# Nanobody variants against a glyoxalase-like domain-containing protein

The target was a glyoxalase-like domain-containing protein from Pseudomonadota.

Target sequence: MEIDHIFICVNDDGRGADALKALGLVEGTPNVHPGQGTANRRFFFRNSFIELLHLTDESEAQSQLTAPTRLFDRLKCADGIAAPFGVCFRPSTVGEKPIFPVWEYRPVYLPTALKVEVGYAPISEPMWFFLSFAKRPDEAPIERAQPFEHSTGFREITSVRVTTPNSQAFSTPGNCANQLKGFEIVHGDEHLVVLEIDHGASGQTQDFRPGFPMVMNW

Starting nanobody, numbered sequentially along the chain: DVQLVESGGGLVQPGGSLRLSCAASGFTVSDRLMGWFRQAPGKEREFIGAISGDDGIPYYAVSEKGRFTISRDNSKNTLYLQMNSLRPEDTAVYYCAAEDREHDSAGFDIRNYWGQGTLVTVSS

All structures and effects below were computed by structure prediction, and none was measured.

1. D109P, in CDR3, scored below the starting design, which remained the template for further changes. The aspartate had formed a salt bridge with target R42 and a hydrogen bond with target T29, whereas the proline candidate could not be placed reliably. Proline can replace neither bond and also restricts the backbone, so either effect may have mattered.

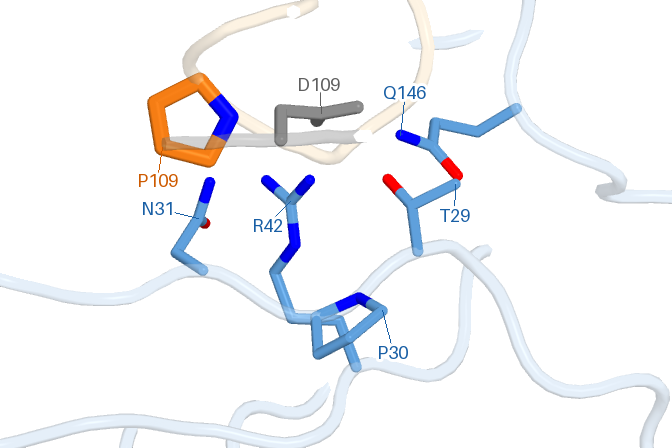
D109P near target T29 and R42, laid onto the template's pose, with the old side chain gray, the new one orange and target residues blue. The close-ups each come from a single predicted structure, whose polar contacts are dashed; only those that persist from model to model count as bonds in the text.

2. F108E was disfavored by the calculation. The phenylalanine had rested against target P34 while its backbone hydrogen-bonded to target N31 and V32. Glutamate gave no dependable binding mode, perhaps because those backbone bonds needed a nonpolar side chain to hold the loop in place.

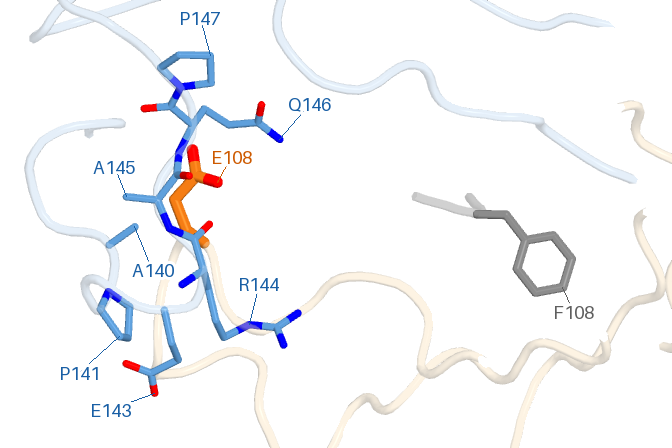
F108E laid onto the template's pose, with target A140, P141, R144 and Q146.

3. G107Y brought a predicted loss. The glycine had only grazed target V32 and Y109, and with tyrosine the arrangement of the complex became uncertain. As CDR3 lay in this template, there may have been little room for a ring.

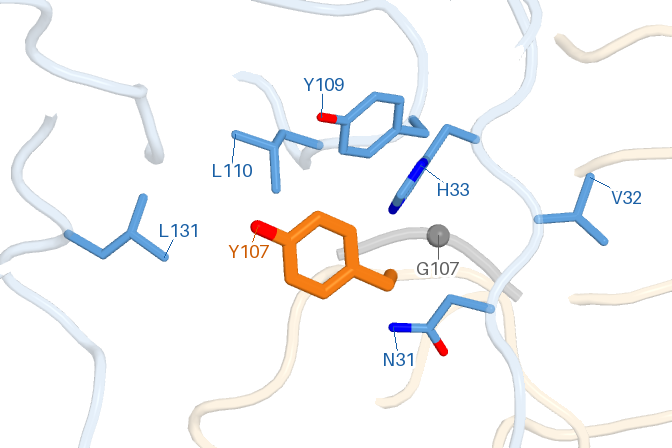
G107Y beside target N31, V32, H33 and Y109.

4. The A106N candidate scored below the template. Alanine had packed against target Y109, with a backbone hydrogen bond to target N31. The larger, polar amide plausibly fitted that spot less well than a methyl group, though there was no trustworthy pose to confirm it.

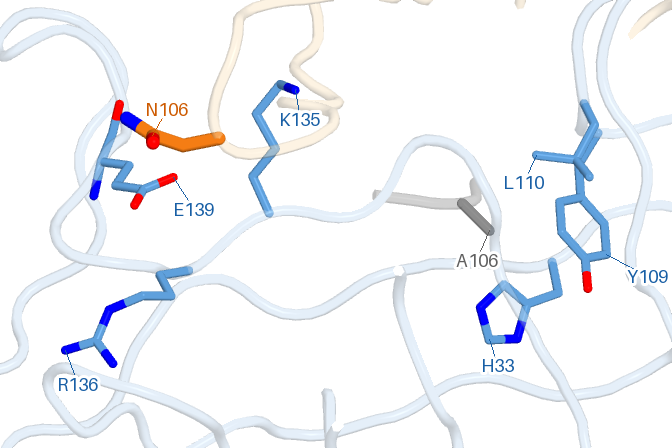
A106N superposed on the template's pose, near target H33, Y109 and K135.

5. The calculation disfavored L33Q, in CDR1. Leucine had lain against the rings of target P34 and Y109, and the glutamine candidate found no convincing placement. An amide probably paid a price for shedding water against such a nonpolar patch.

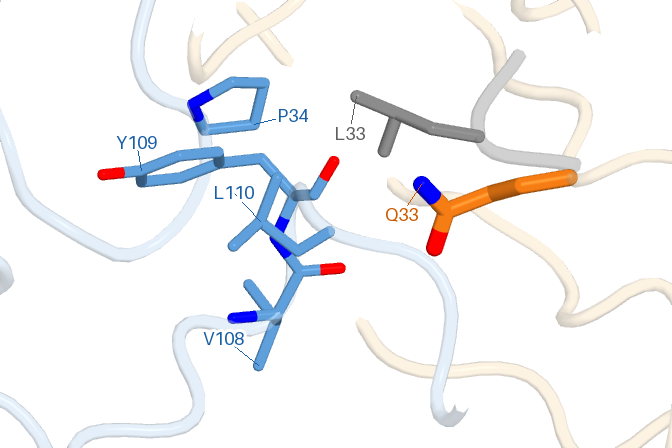
L33Q with target P34, V108 and Y109.

6. E99Q, in CDR3, produced a large predicted gain and became the template. Glutamate had merely brushed target Y109 and P111, whereas glutamine hydrogen-bonded to the backbone of that tyrosine. An amide can donate a hydrogen bond, which a carboxylate cannot, and is easier to bury. These advantages apparently outweighed the loss of packing between binder D100 and target R144.

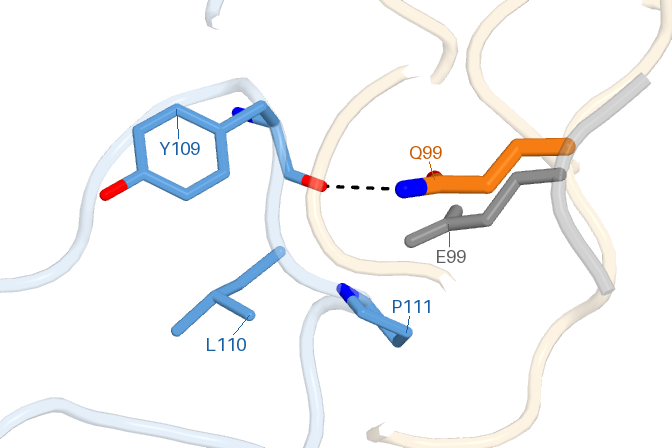
E99Q alongside target Y109, L110 and P111.

7. Y59N, in CDR2, scored far below the new template. The tyrosine had spread across target G35, E60 and V108, and without it the nanobody could not be positioned with confidence. Asparagine was presumably too small to cover that surface.

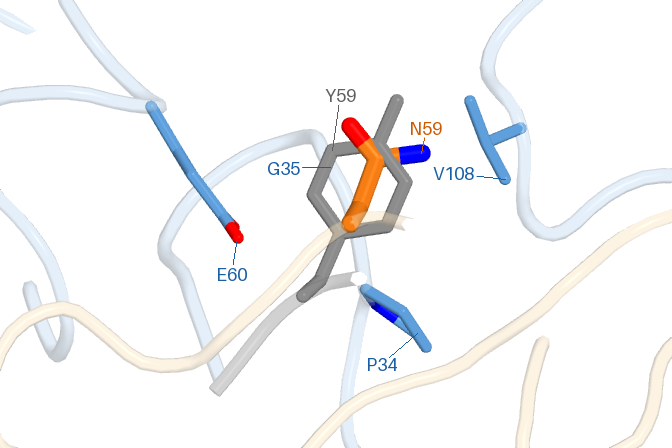
Y59N facing target P34, G35, E60 and V108.

8. D104S was favored by the calculation and carried forward. Aspartate had made only glancing contact with target R144, while serine lay loosely by target L110, P111, L114 and F133, where a small neutral residue probably fitted better than a charge. Nearby, binder H103 gained packing on target P141, and binder S105 took over the backbone hydrogen bond to target N31 from binder A106. That alanine left target Y109 and bonded through its backbone to target H33, so the benefit may have come from the loop resettling.

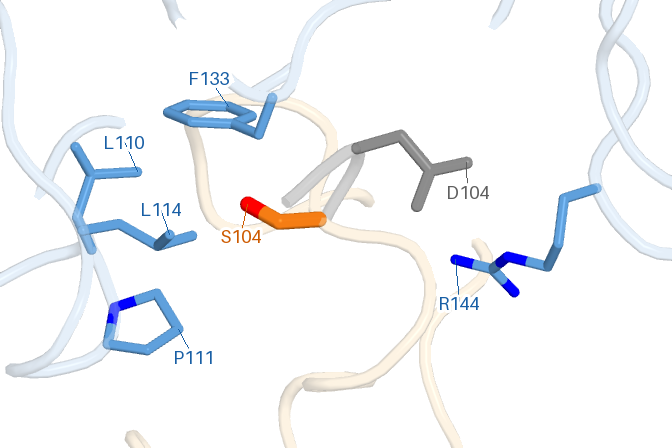
D104S among target L110, P111, L114, F133 and R144.

9. N112Q gave a predicted loss. The longer side chain packed against target R144, which asparagine had scarcely reached. However, the salt bridge from binder K65 to target D57 disappeared, as did the backbone bond from binder S105 to target N31. One local contact seems to have come at a greater cost elsewhere.

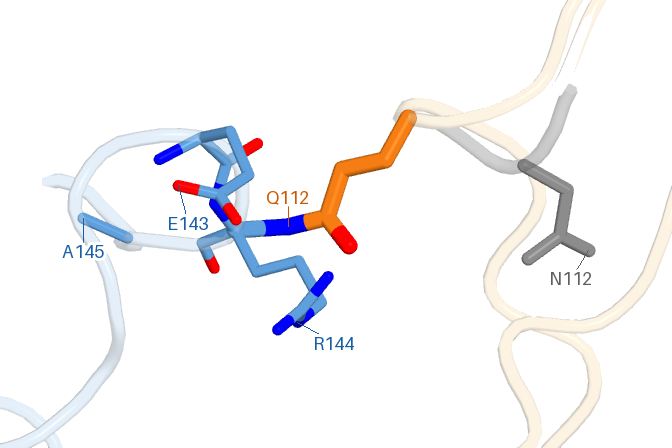
N112Q next to target E143, R144 and A145.

10. Y59Q was strongly disfavored by the calculation. In this template the ring had covered target P34, G35 and V108, and glutamine left the pose unresolved. Amides of two lengths had now fared similarly, suggesting that the site depended on the broad face of the ring.

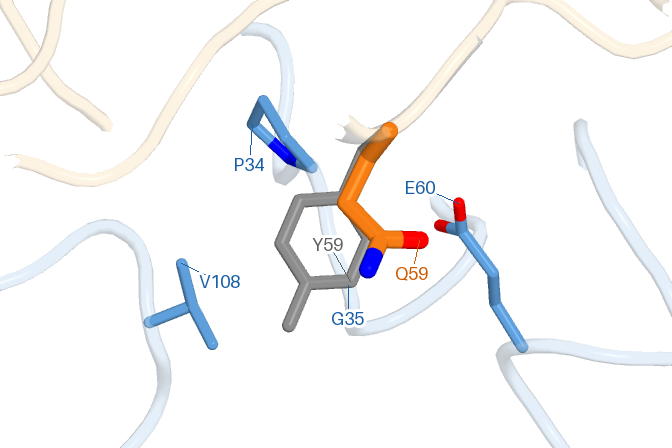
Y59Q laid onto the template's pose, with target P34, G35 and V108.

11. A large predicted loss followed G107A. Glycine had lightly touched target N31, V32, H33, Y109 and L110, but alanine kept no consistent contact. The backbone bonds from binder S105 and A106 to target N31 and H33 were lost, along with the packing of binder A106 on target F133. This arrangement of the loop apparently needed glycine's small size or its backbone freedom.

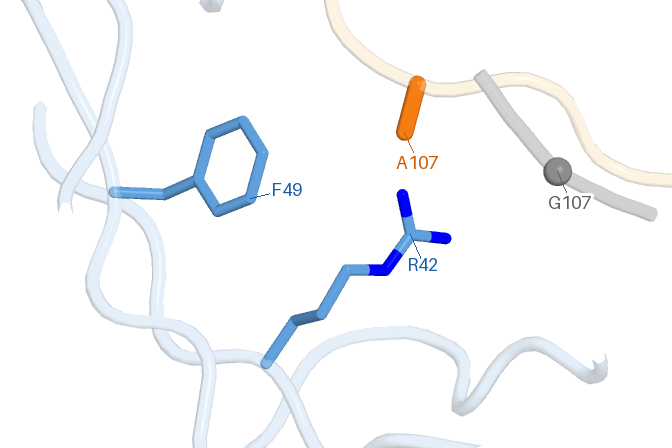
G107A with target R42 and F49, the template laid onto the candidate's pose.

12. R111Y scored above the template and replaced it. Arginine had packed on target T29 and R144 and hydrogen-bonded to the target backbone from E143 to A145, yet tyrosine only skimmed target P34, so its own contacts did not explain the result. The pose shifted, bringing binder A106 against target K135 and P137 and giving binder G107 a backbone bond to target R42. The contacts that binder H103, S105 and A106 had gained with D104S were lost. The advantage probably belonged to the new pose as a whole.

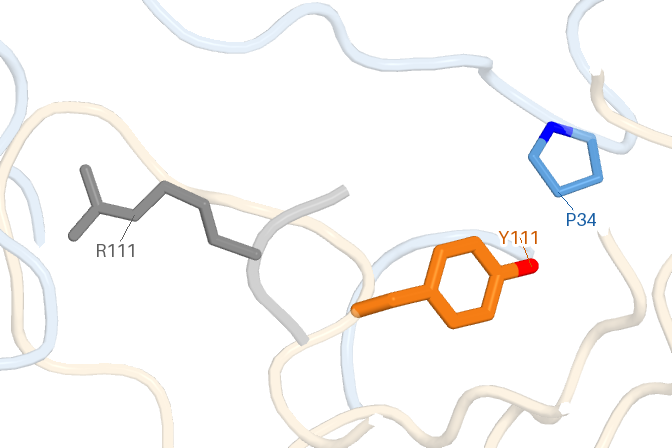
R111Y near target P34, the earlier binder laid onto the new pose.

13. G107Y, made on this template, scored about level with it and was not kept. Glycine's backbone had bonded to target R42 and Q146. Tyrosine retained the second bond and packed against target K135, R136, P137 and A140, but binder A106 lost its packing on target K135 and P137, and binder F108 came off target L110. Unlike in the third candidate, the ring found room, although it seemed mostly to take over a neighbor's contacts.

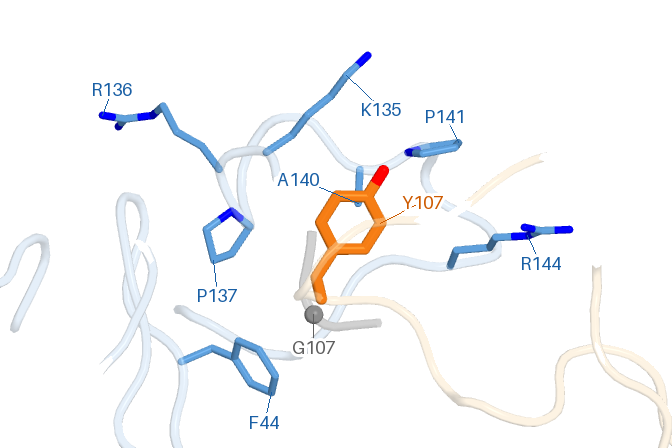
G107Y with target K135, R136, P137 and A140.

14. Q99N was disfavored by the calculation. Glutamine had hydrogen-bonded to the backbone of target Y109 and packed on target P111, while asparagine made only marginal contact there. Binder G107 also lost its bond to target Q146, and binder F108 its packing on target P111. The same amide on a chain one carbon shorter apparently lacked the reach.

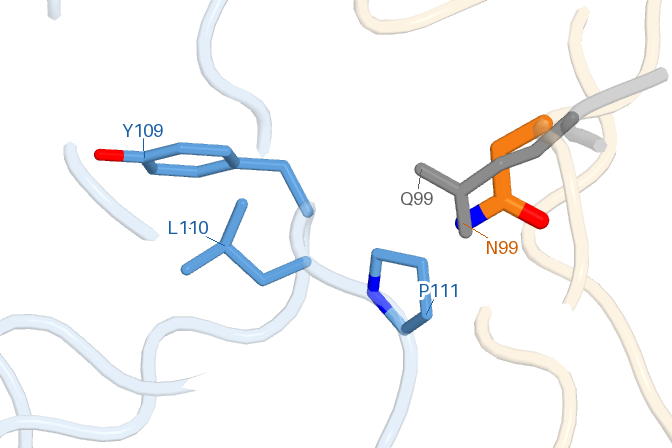
Q99N beside target Y109, L110 and P111.

15. Y111F yielded a predicted gain and became the template. Where tyrosine had hardly met target P34, phenylalanine packed on target V32. The binder's framework residue F37 joined it on that valine, and binder Y113 gained a hydrogen bond to target R144. Removing the hydroxyl likely let the ring settle into nonpolar surroundings.

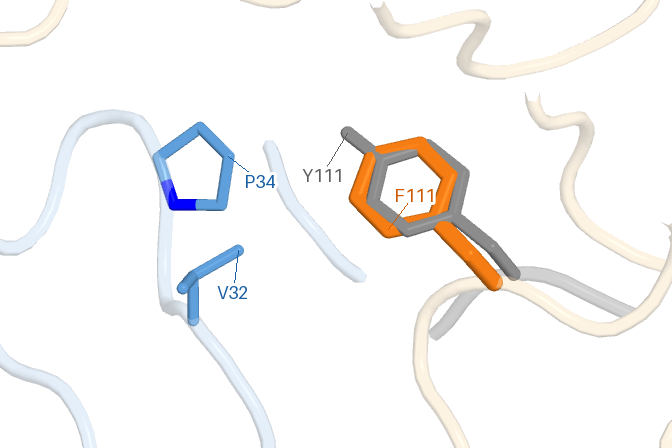
Y111F with target V32 and P34.

16. S105G made no appreciable difference to the prediction, and the template kept its serine. That residue had packed on target R144, whereas glycine sat loosely near target F133, A134 and K135. Binder D100 gained packing on target R144, while binder Y113 lost its bond to that arginine and binder A106 its packing on target R136. These exchanges appeared to cancel.

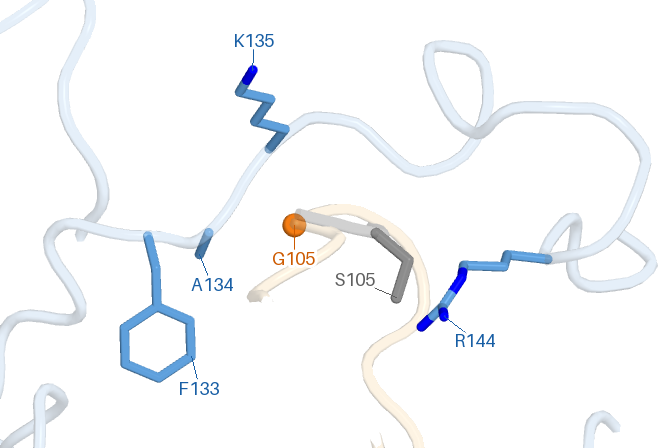
S105G near target F133, A134, K135 and R144.

The best design was candidate 15, which carried E99Q+D104S+R111F relative to the start and scored far above it, with a confidently predicted interface.

Final sequence: DVQLVESGGGLVQPGGSLRLSCAASGFTVSDRLMGWFRQAPGKEREFIGAISGDDGIPYYAVSEKGRFTISRDNSKNTLYLQMNSLRPEDTAVYYCAAQDREHSSAGFDIFNYWGQGTLVTVSS

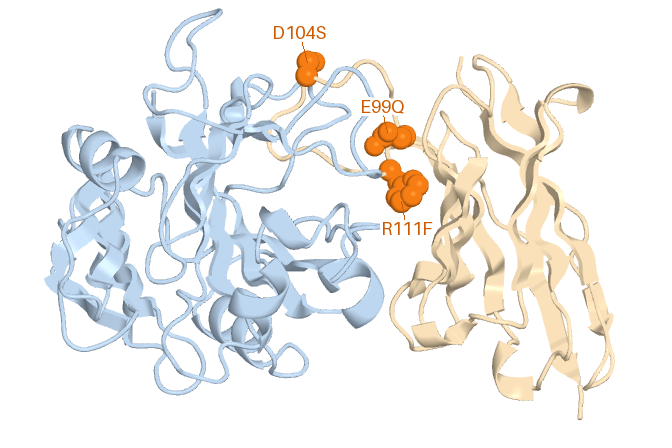
The whole final complex, with the target pale blue, the binder pale orange and the side chains of E99Q+D104S+R111F as orange spheres.

The predictions favored a binder that covered target V32, P34, V108 and Y109 with nonpolar and aromatic side chains. Binder L33, Y59 and F111 did this, supported by F37, F47 and A50, which were never varied. Among the binder's polar positions, 99 did best with an amide long enough to reach the backbone of target Y109, and 104 with a small neutral residue. Binder D109 paired with target R42, while untested salt bridges joined binder D100 to target R144 and binder K65 to target D57. Within CDR3, the calculation preferred a small nonpolar residue at 106 and an aromatic at 108, although both were tested only before the pose shifted.

The changes to avoid, by the same predictions, were amides at binder positions 33, 59 and 106, acids at 99, 104 and 108, proline at 109 and a longer amide at 112. Glycine remained the safest residue at 107, where added bulk was tolerated only in the shifted pose and brought no predicted gain.